# Nanobody design review: a PTS sugar transporter from Levilactobacillus

The site on this target, a PTS sugar transporter from Levilactobacillus, mixes acidic side chains with nonpolar and uncharged polar ones across strands, loops and part of a helix. Covering nonpolar surface is generally favorable, but stripping water from a charged or polar group costs energy unless the binder supplies a new partner. The problem is to satisfy both kinds of surface where they lie side by side.

The structures and binding effects described here may be plausible, but all are computed and none is measured.

Target sequence: MKTIGFPLYQSIPTTEQTDSLQRACQHYRGTAIIKINDVELDPLDPELGRELAQYEGQFVQIITDGPDEASLASTIHQELVAKKFCY

Starting nanobody: QVQLVESGGGLVQAGGSLRLSCAASGRTLFILAMGWFRQAPGKEREFVAAIKRIGGKTYYADSVKGRFTISRDNAKNTVYLQMNSLKPEDTAVYYCAAGSSLRFRPPSESYYAYWGQGTQVTVSS

The predicted pose of the binder on its target:
């Protein structure tokens, strides 16, 4: 199991490319969830960007498990950086 | 890992109802969906219903739509299958299944990595 965490930006646009998270994750054998306090989000949810925008400035965790858990966590983080959700 | 335990099976007359339960235990954090399959004697195991853990979206086989309802109690890591208007052709062993793959495919057995022991449902005419 791998956990990485980072704050979301204070201002996040609600329009985003959730399809690219689906494509990036489909090549991995492991699994992932996104967590904000007690709220869990599905990284493949087409509404993920709108969900994240409701938690501007809050700390997000990416929790992965499996043979490729570390690279899966890094890939999800990099996608969120590219989409301007976090650093 | 994950253990699944079914309960609620039994004998019921046609037109009757049963509620199946499936309790998940172990490393349940990564369970993304749970579902039900059934296998009648001499037939292949077939998809019945599934529910996603996050968001709660449901999926049903055409043969049970309108009669069966899947639901989830998040606090108990338990899914339920409410079976109404039961028919003799619903007679089968019902299996609980759980999947964690990011390639979600509700009717596919290969999506589900964890399986219960099964519970017998018998619908008499």
């Amino acid at each position: 199991m791998k956990t990485i965490g980072f704050p979301l930006y204070q201002s996040i646009p609600t329009t985003e490319q959730t399809d690219s998270l689906q494509r990036a994750c489909q090549h991995y054998r492991g699994t992932a969830i996104i967590k904000i306090n007690d709220v869990e989000l599905d990284p493949l949810d087409p509404e993920l960007g709108r969900e994240l925008a409701q938690y501007e400035g809050q700390f997000v965790q990416i929790i992965t498990d499996g043979p490729d858990e570390a690279s899966l966590a890094s890939t999800i983080h990099q996608e969120l950086v590219a989409k301007k959700f976090c650093y | 890992q994950v253990q699944l335990v079914e309960s609620g099976g039994g004998l019921v007359q046609a037109g009757g109802s049963l509620r199946l339960s499936c309790a998940a235990s172990g490393r349940t954090l990564f369970i993304l969906a749970m579902g039900w399959f059934r296998q009648a004697p001499g037939k292949e195991r077939e998809f019945v219903a599934a529910i996603k853990r996050i968001g709660g979206k449901t999926y049903y086989a055409d043969s049970v739509k309108g009669r069966f309802t899947i639901s989830r109690d998040n606090a108990k890591n338990t899914v339920y299958l409410q079976m109404n208007s039961l028919k003799p052709e619903d007679t089968a062993v019902y299996y609980c299944a759980a999947g964690s793959s990011l390639r979600f495919r509700p009717p596919s057995e290969s999506y589900y990595a964890y399986w219960g022991q099964g519970t017998q449902v018998t619908v008499s005419s």

Residues are numbered sequentially along each chain, with no antibody numbering scheme. Each mutant is made from the current lead, the best design so far, and compared with it.

## The CDR1 aromatic and the CDR3 periphery

F30E, in CDR1 of the starting nanobody, sharply reduces predicted binding. The phenylalanine lies against the target's M1, T31, I63, T64 and D65, whereas the glutamate mutant cannot be placed on the target with confidence. The likely cost is twofold: a broad nonpolar face is removed, and a negative charge arrives near the target's D65.

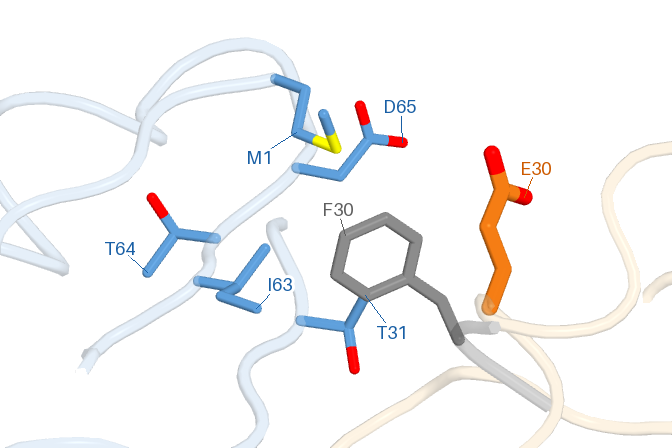
F30E laid onto the earlier design's pose, with the old side chain in gray, the new one in orange and target residues M1, T31, I63, T64 and D65 in blue. The close-ups each come from a single predicted structure, whose polar contacts are dashed; only those that persist from model to model count as bonds in the text.

With R103N, in CDR3, predicted binding is essentially unchanged. The arginine only grazes the target's Q26, and the asparagine is similarly light against Q26 and Y28, while the binder's L102 picks up a contact with target A32. So marginal a position apparently tolerates a neutral polar replacement, but the starting design remains the current lead.

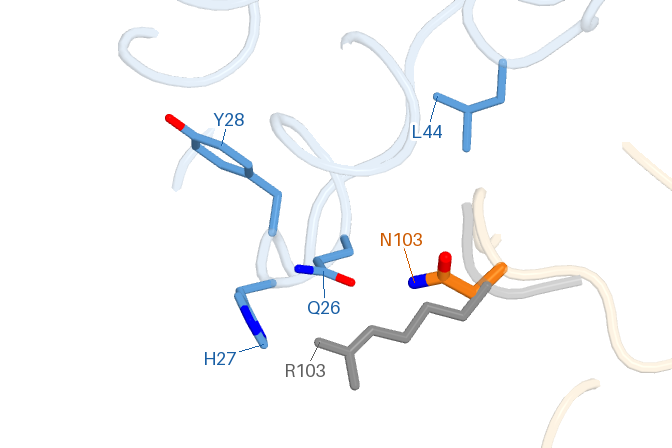
R103N with target residues Q26, H27, Y28 and L44.

## CDR2 and the acidic stretch

The modelled interface deteriorates with I54S, in CDR2. Isoleucine rests on the target's E40, L41 and D42; serine keeps D42 and meets D45 but gives up E40 and L41. A new contact between the binder's F30 and target A32 does not make up the difference. Although this stretch is acidic, its leucine and the carbon portions of its acids offer nonpolar surface that serine probably cannot cover.

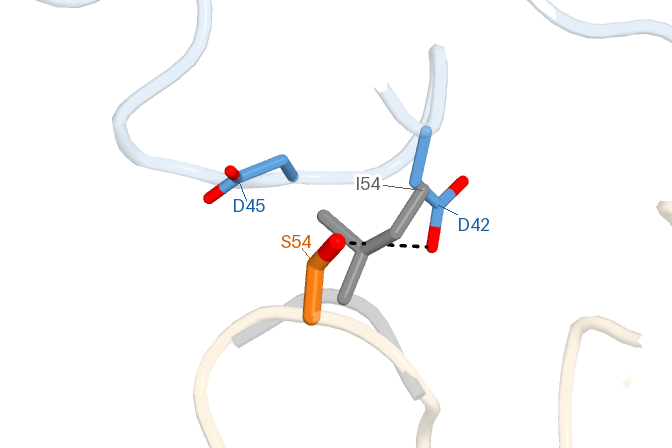
I54S with target residues D42 and D45, the old binder laid onto the new pose.

I54N greatly reduces predicted binding. No reliable pose emerges, so there are no new contacts to compare with the isoleucine's packing on target E40, L41 and D42. Asparagine is close to isoleucine in size, which suggests that polarity or shape is the difficulty. The current lead keeps I54.

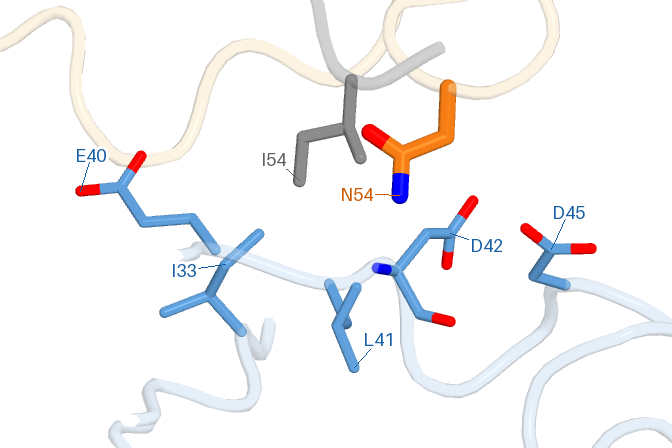
I54N with target residues I33, E40, L41, D42 and D45.

## Contacts with the helix and strands

R103D, in CDR3, reduces predicted binding. The arginine's light touch on Q26, in a target helix, gives way to a complex whose arrangement is uncertain. Since asparagine is tolerated here, losing the positive charge seems an insufficient explanation. Adding a negative one near an already acidic site is the more plausible cause.

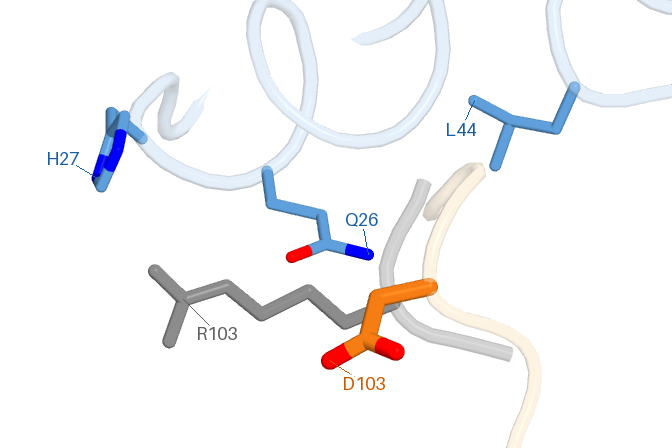
R103D laid onto the earlier design's pose, with target residues Q26, H27 and L44.

With L29M, in CDR1, the modelled interface improves. Leucine and methionine both lie against I33 on a target strand, so the contacts alone do not explain the gain. The longer, unbranched methionine may simply adapt better to that surface. L29M is carried forward, and this mutant becomes the current lead.

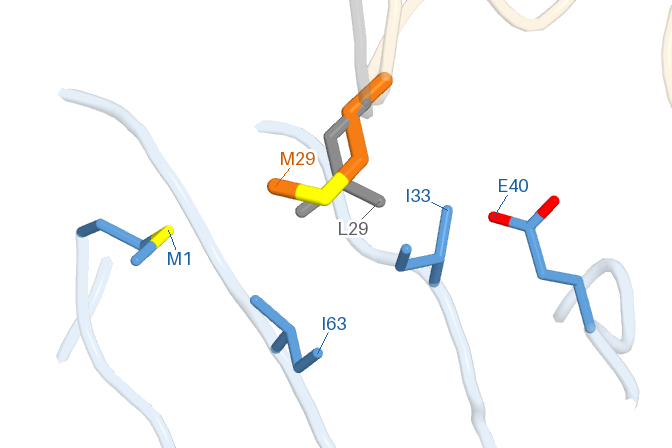
L29M with target residues M1, I33, E40 and I63.

## The salt bridges

Predicted binding is strongly reduced by K52N, in CDR2. Lysine forms a salt bridge with the target's D42, while the shorter, neutral asparagine finds no lasting partner. A hydrogen bond that the current lead makes from its R103 to the backbone of target Q26 also disappears. The lysine's charge and reach probably help seat the nanobody as a whole.

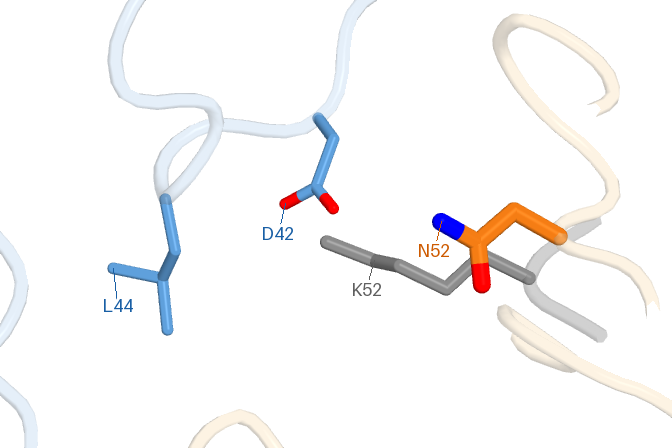
K52N with target residues D42 and L44.

R27F, in CDR1, makes the modelled interface deteriorate severely. The salt bridge to target D65 is lost, the nanobody shifts, and the phenylalanine ends up against target Q26. CDR3 suffers too: S100 loses its packing on target T31, L102 its packing on target L44, and R103 its hydrogen bond to the target's Q26 backbone. The charge pair therefore appears to help set the binding orientation, and the current lead retains both R27 and K52.

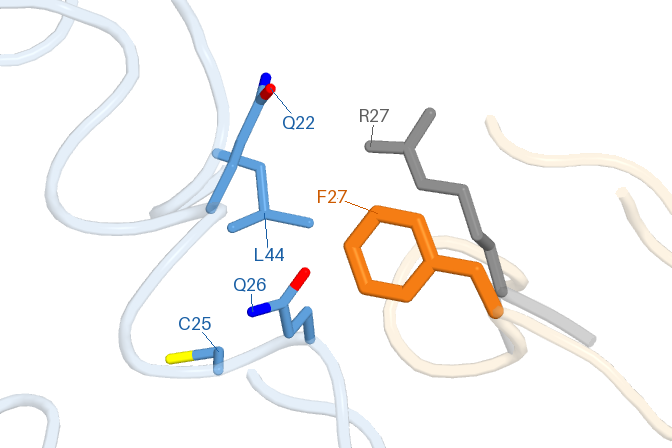
R27F with target residues Q22, C25, Q26 and L44, the old binder laid onto the new pose.

## The aliphatic contacts of CDR2 and CDR3

L102G, in CDR3, reduces predicted binding. Leucine reaches among the target's C25, T31, L44 and L72, whereas glycine retains only a faint contact with L44. Removing the side chain presumably leaves that space unfilled and may also loosen the loop.

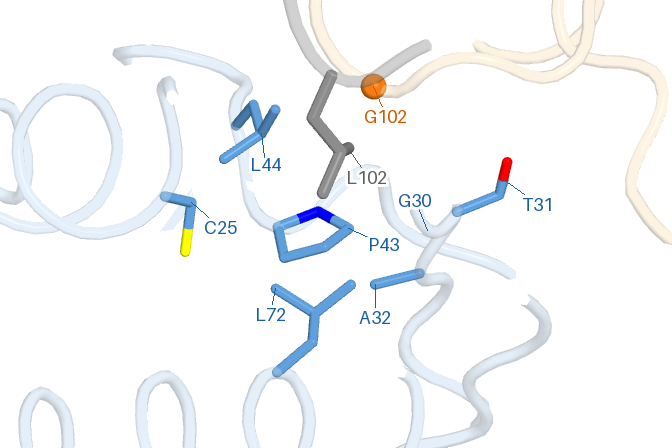
L102G with target residues C25, G30, T31, A32, P43, L44 and L72.

With I54H, in CDR2, predicted binding is greatly reduced. The isoleucine's fit against target E40, L41 and D42 is replaced by no dependable pose. Histidine is bulkier, flatter and more polar, and the result agrees with the serine and asparagine mutants in suggesting a need for an aliphatic side chain.

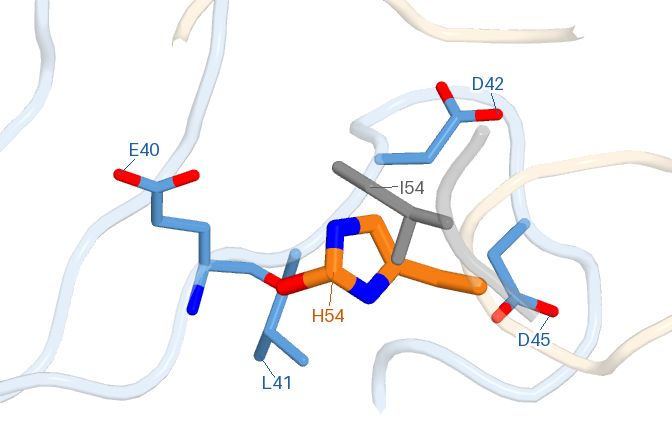
I54H with target residues E40, L41, D42 and D45.

The modelled interface deteriorates with I54V. Valine preserves the packing on the target's L41 and D42 but no longer reaches E40. It shares isoleucine's branching and nonpolar character and is just one carbon smaller, so length seems to matter here as well as chemistry.

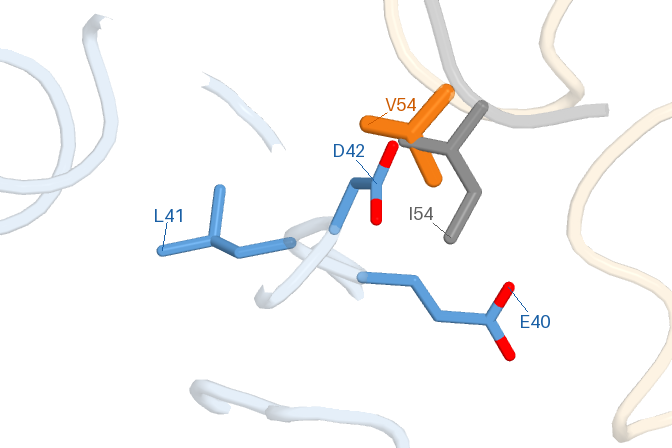
I54V with target residues E40, L41 and D42.

L102Y, in CDR3, sharply reduces predicted binding. Tyrosine keeps the leucine's contacts with target T31, L44 and L72, adds packing on A32 and hydrogen-bonds to that residue's backbone. However, it loses target C25, and the binder's S100 no longer packs against target T31. The large, rigid ring may fit only at the expense of the surrounding loop, a cost that its new contacts would not repay.

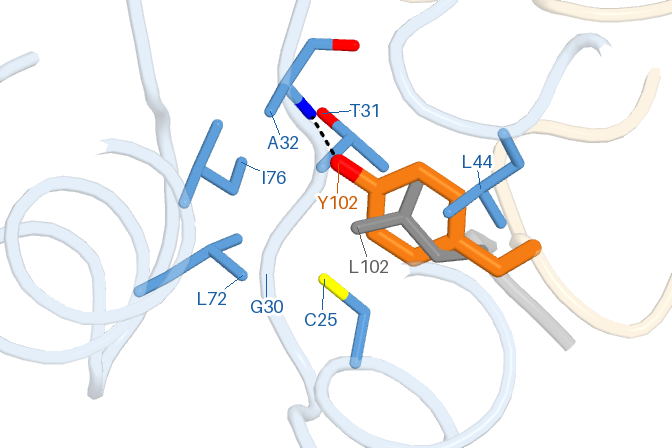
L102Y with target residues C25, G30, T31, A32, L44, L72 and I76.

L102N greatly improves predicted binding. Asparagine gives up the leucine's contacts with target T31 and L72, retains C25 and L44, and adds Q26. It also forms hydrogen bonds to the backbone of the target's C25, Y28 and G30, while its own backbone bonds to target Q22. Elsewhere, the binder's M29 gains packing on target I63 and its L32 on target T31, although R103 loses its hydrogen bond to the target's Q26 backbone.

Here the target passes from helix into loop, where backbone groups often lack partners. A compact amide that can both donate and accept hydrogen bonds probably satisfies them in a way that leucine, glycine and tyrosine cannot. L102N joins L29M in the current lead.

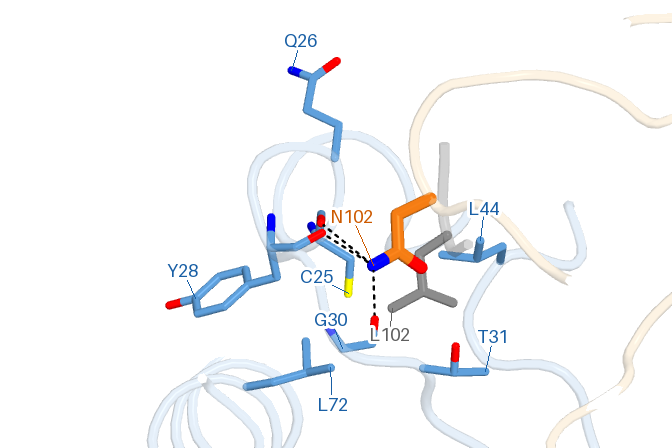
L102N with target residues C25, Q26, Y28, G30, T31, L44 and L72.

At the neighboring CDR3 position, S101G reduces predicted binding. Serine and glycine both merely brush the target's L44, so the direct contacts offer no explanation. The binder's R103 does lose its packing against target Q26, hinting that a more flexible loop holds its other residues less well.

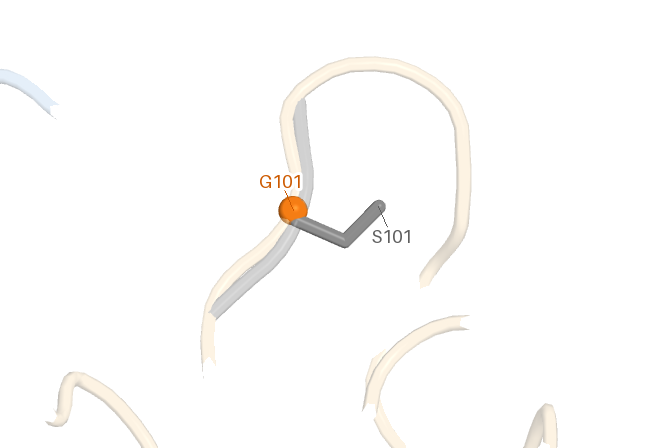
S101G, with no target residue close enough to be drawn.

## CDR1 and CDR2 across the strands

With F30P, in CDR1, the modelled interface deteriorates. Proline touches only the target's I33, abandoning the phenylalanine's patch of M1, T31, I63, T64 and D65. The binder's M29 spreads onto target T31, A32 and D65, but this apparently does not replace the ring. Proline's constraint on the backbone may add to the cost.

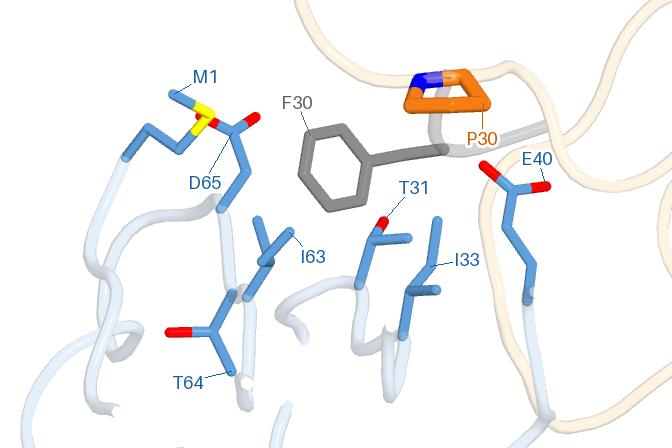
F30P with target residues M1, T31, I33, E40, I63, T64 and D65.

I54N, now made in the L29M/L102N background, again greatly reduces predicted binding. This time there is a pose to inspect, in which asparagine keeps target L41 but loses E40 and D42. Other contacts rearrange: the binder's F30 meets target A32, its L32 meets target D42, and its K52 forms a salt bridge with target D45. Meanwhile, M29 loses target I63 and L32 loses target T31, the CDR1 contacts that arrived with L102N. A large penalty in both backgrounds suggests that asparagine is poorly suited to this position itself.

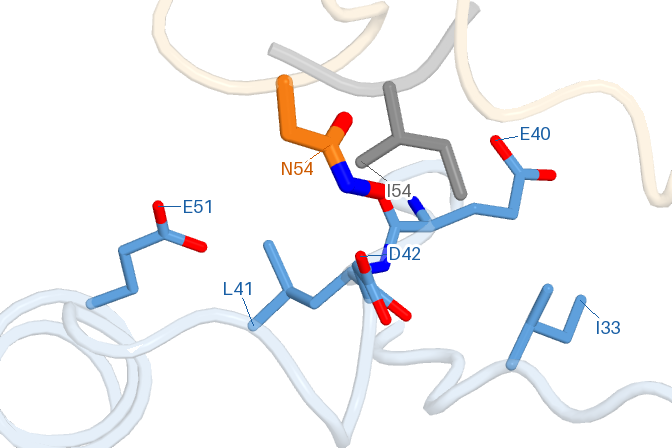
I54N with target residues I33, E40, L41, D42 and E51.

Predicted binding is reduced by F30N. Asparagine stays against the target's T31 and D65 and hydrogen-bonds to D65, but loses M1, I63 and T64. The nanobody also moves, bringing its I54 onto target I33 and taking its R103 off target Q26. The added hydrogen bond seems a poor exchange for the surface covered by the ring.

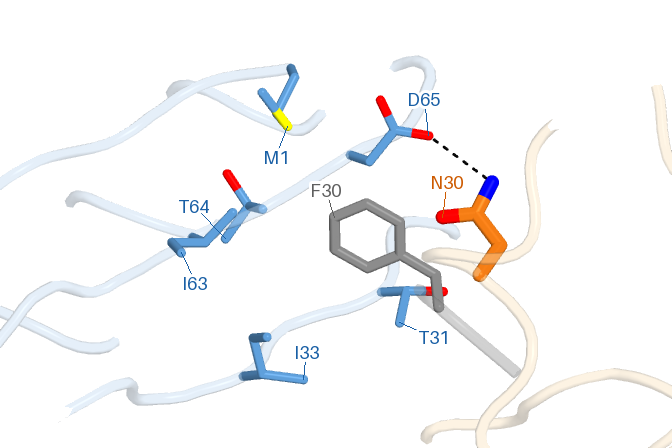
F30N with target residues M1, T31, I33, I63, T64 and D65.

L32R, in CDR1, causes the modelled interface to deteriorate sharply. Leucine sits on the target's T31 and I33; arginine instead forms a salt bridge with D42 and lies against L44. The binder's M29 also loses target I63. The new charge pair may add little because D42 already has a partner in the binder's K52, while packing on the strands is sacrificed.

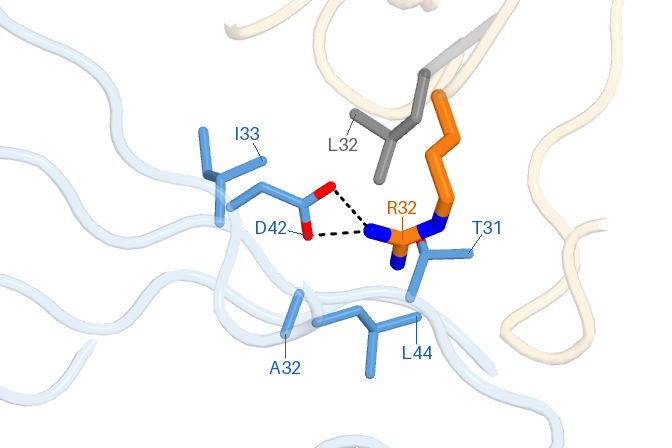
L32R with target residues T31, A32, I33, D42 and L44.

F30L reduces predicted binding. Leucine maintains the contacts with target T31 and D65 but misses M1, I63 and T64. Taken with the glutamate, proline and asparagine mutants, this suggests that nonpolar character alone is insufficient and that the breadth of the phenylalanine ring matters.

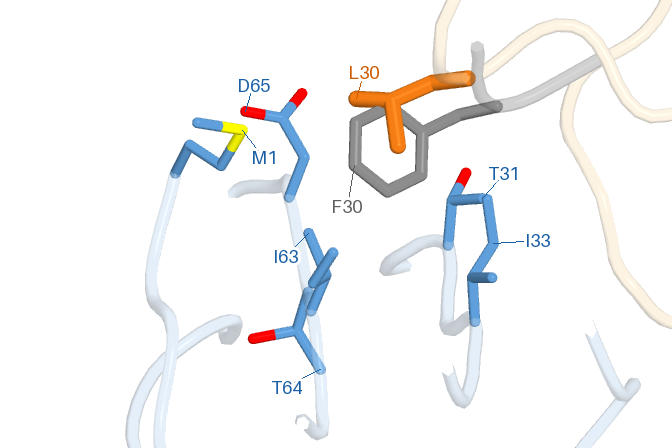
F30L with target residues M1, T31, I33, I63, T64 and D65.

## The whole interface

The best design overall is L29M/L102N. Its predicted binding is greatly improved over the starting nanobody, and its interface is modelled with confidence. Each mutation is introduced separately, with L102N giving the larger gain.

Final nanobody: QVQLVESGGGLVQAGGSLRLSCAASGRTMFILAMGWFRQAPGKEREFVAAIKRIGGKTYYADSVKGRFTISRDNAKNTVYLQMNSLKPEDTAVYYCAAGSSNRFRPPSESYYAYWGQGTQVTVSS

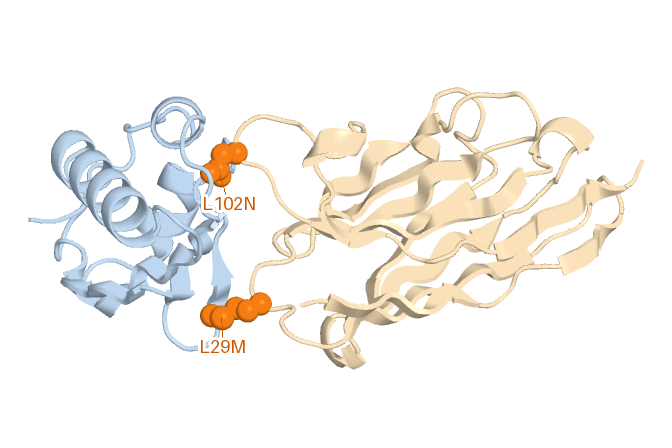
The whole final complex, with the target in pale blue, the binder in pale orange and the side chains that differ from the start, M29 and N102, as orange spheres.

The predictions favor a binder that matches each part of this site with different chemistry. In CDR3, they favor a compact amide at position 102, where asparagine hydrogen-bonds to the target backbone at C25, Y28 and G30. Around it, S100 hydrogen-bonds to target T31, serine is preferred to glycine at 101, and R103 rests on target Q26. Position 103 accepts asparagine, at least in the starting background.

Over the strands, they favor nonpolar coverage from CDR1: methionine at 29 against target I33 and I63, a broad aromatic ring at 30, and leucine at 32 against target T31 and I33. In CDR2, isoleucine at 54 fares better than every replacement tried. The target's acids are met by long, positive side chains, with binder R27 paired to D65, K52 to D42 and R53 to E40, although no mutant tests the R53 pairing.

The changes to avoid, according to these predictions, are acidic residues at binder positions 30 and 103, smaller side chains at 30, polar or shorter ones at 54, glycine at 101 or 102, tyrosine at 102, and loss of the salt bridges from 27 and 52. A new hydrogen bond or salt bridge is no guarantee of a gain: at 30 and 32, where it comes at the expense of packing on the strands, predicted binding is reduced.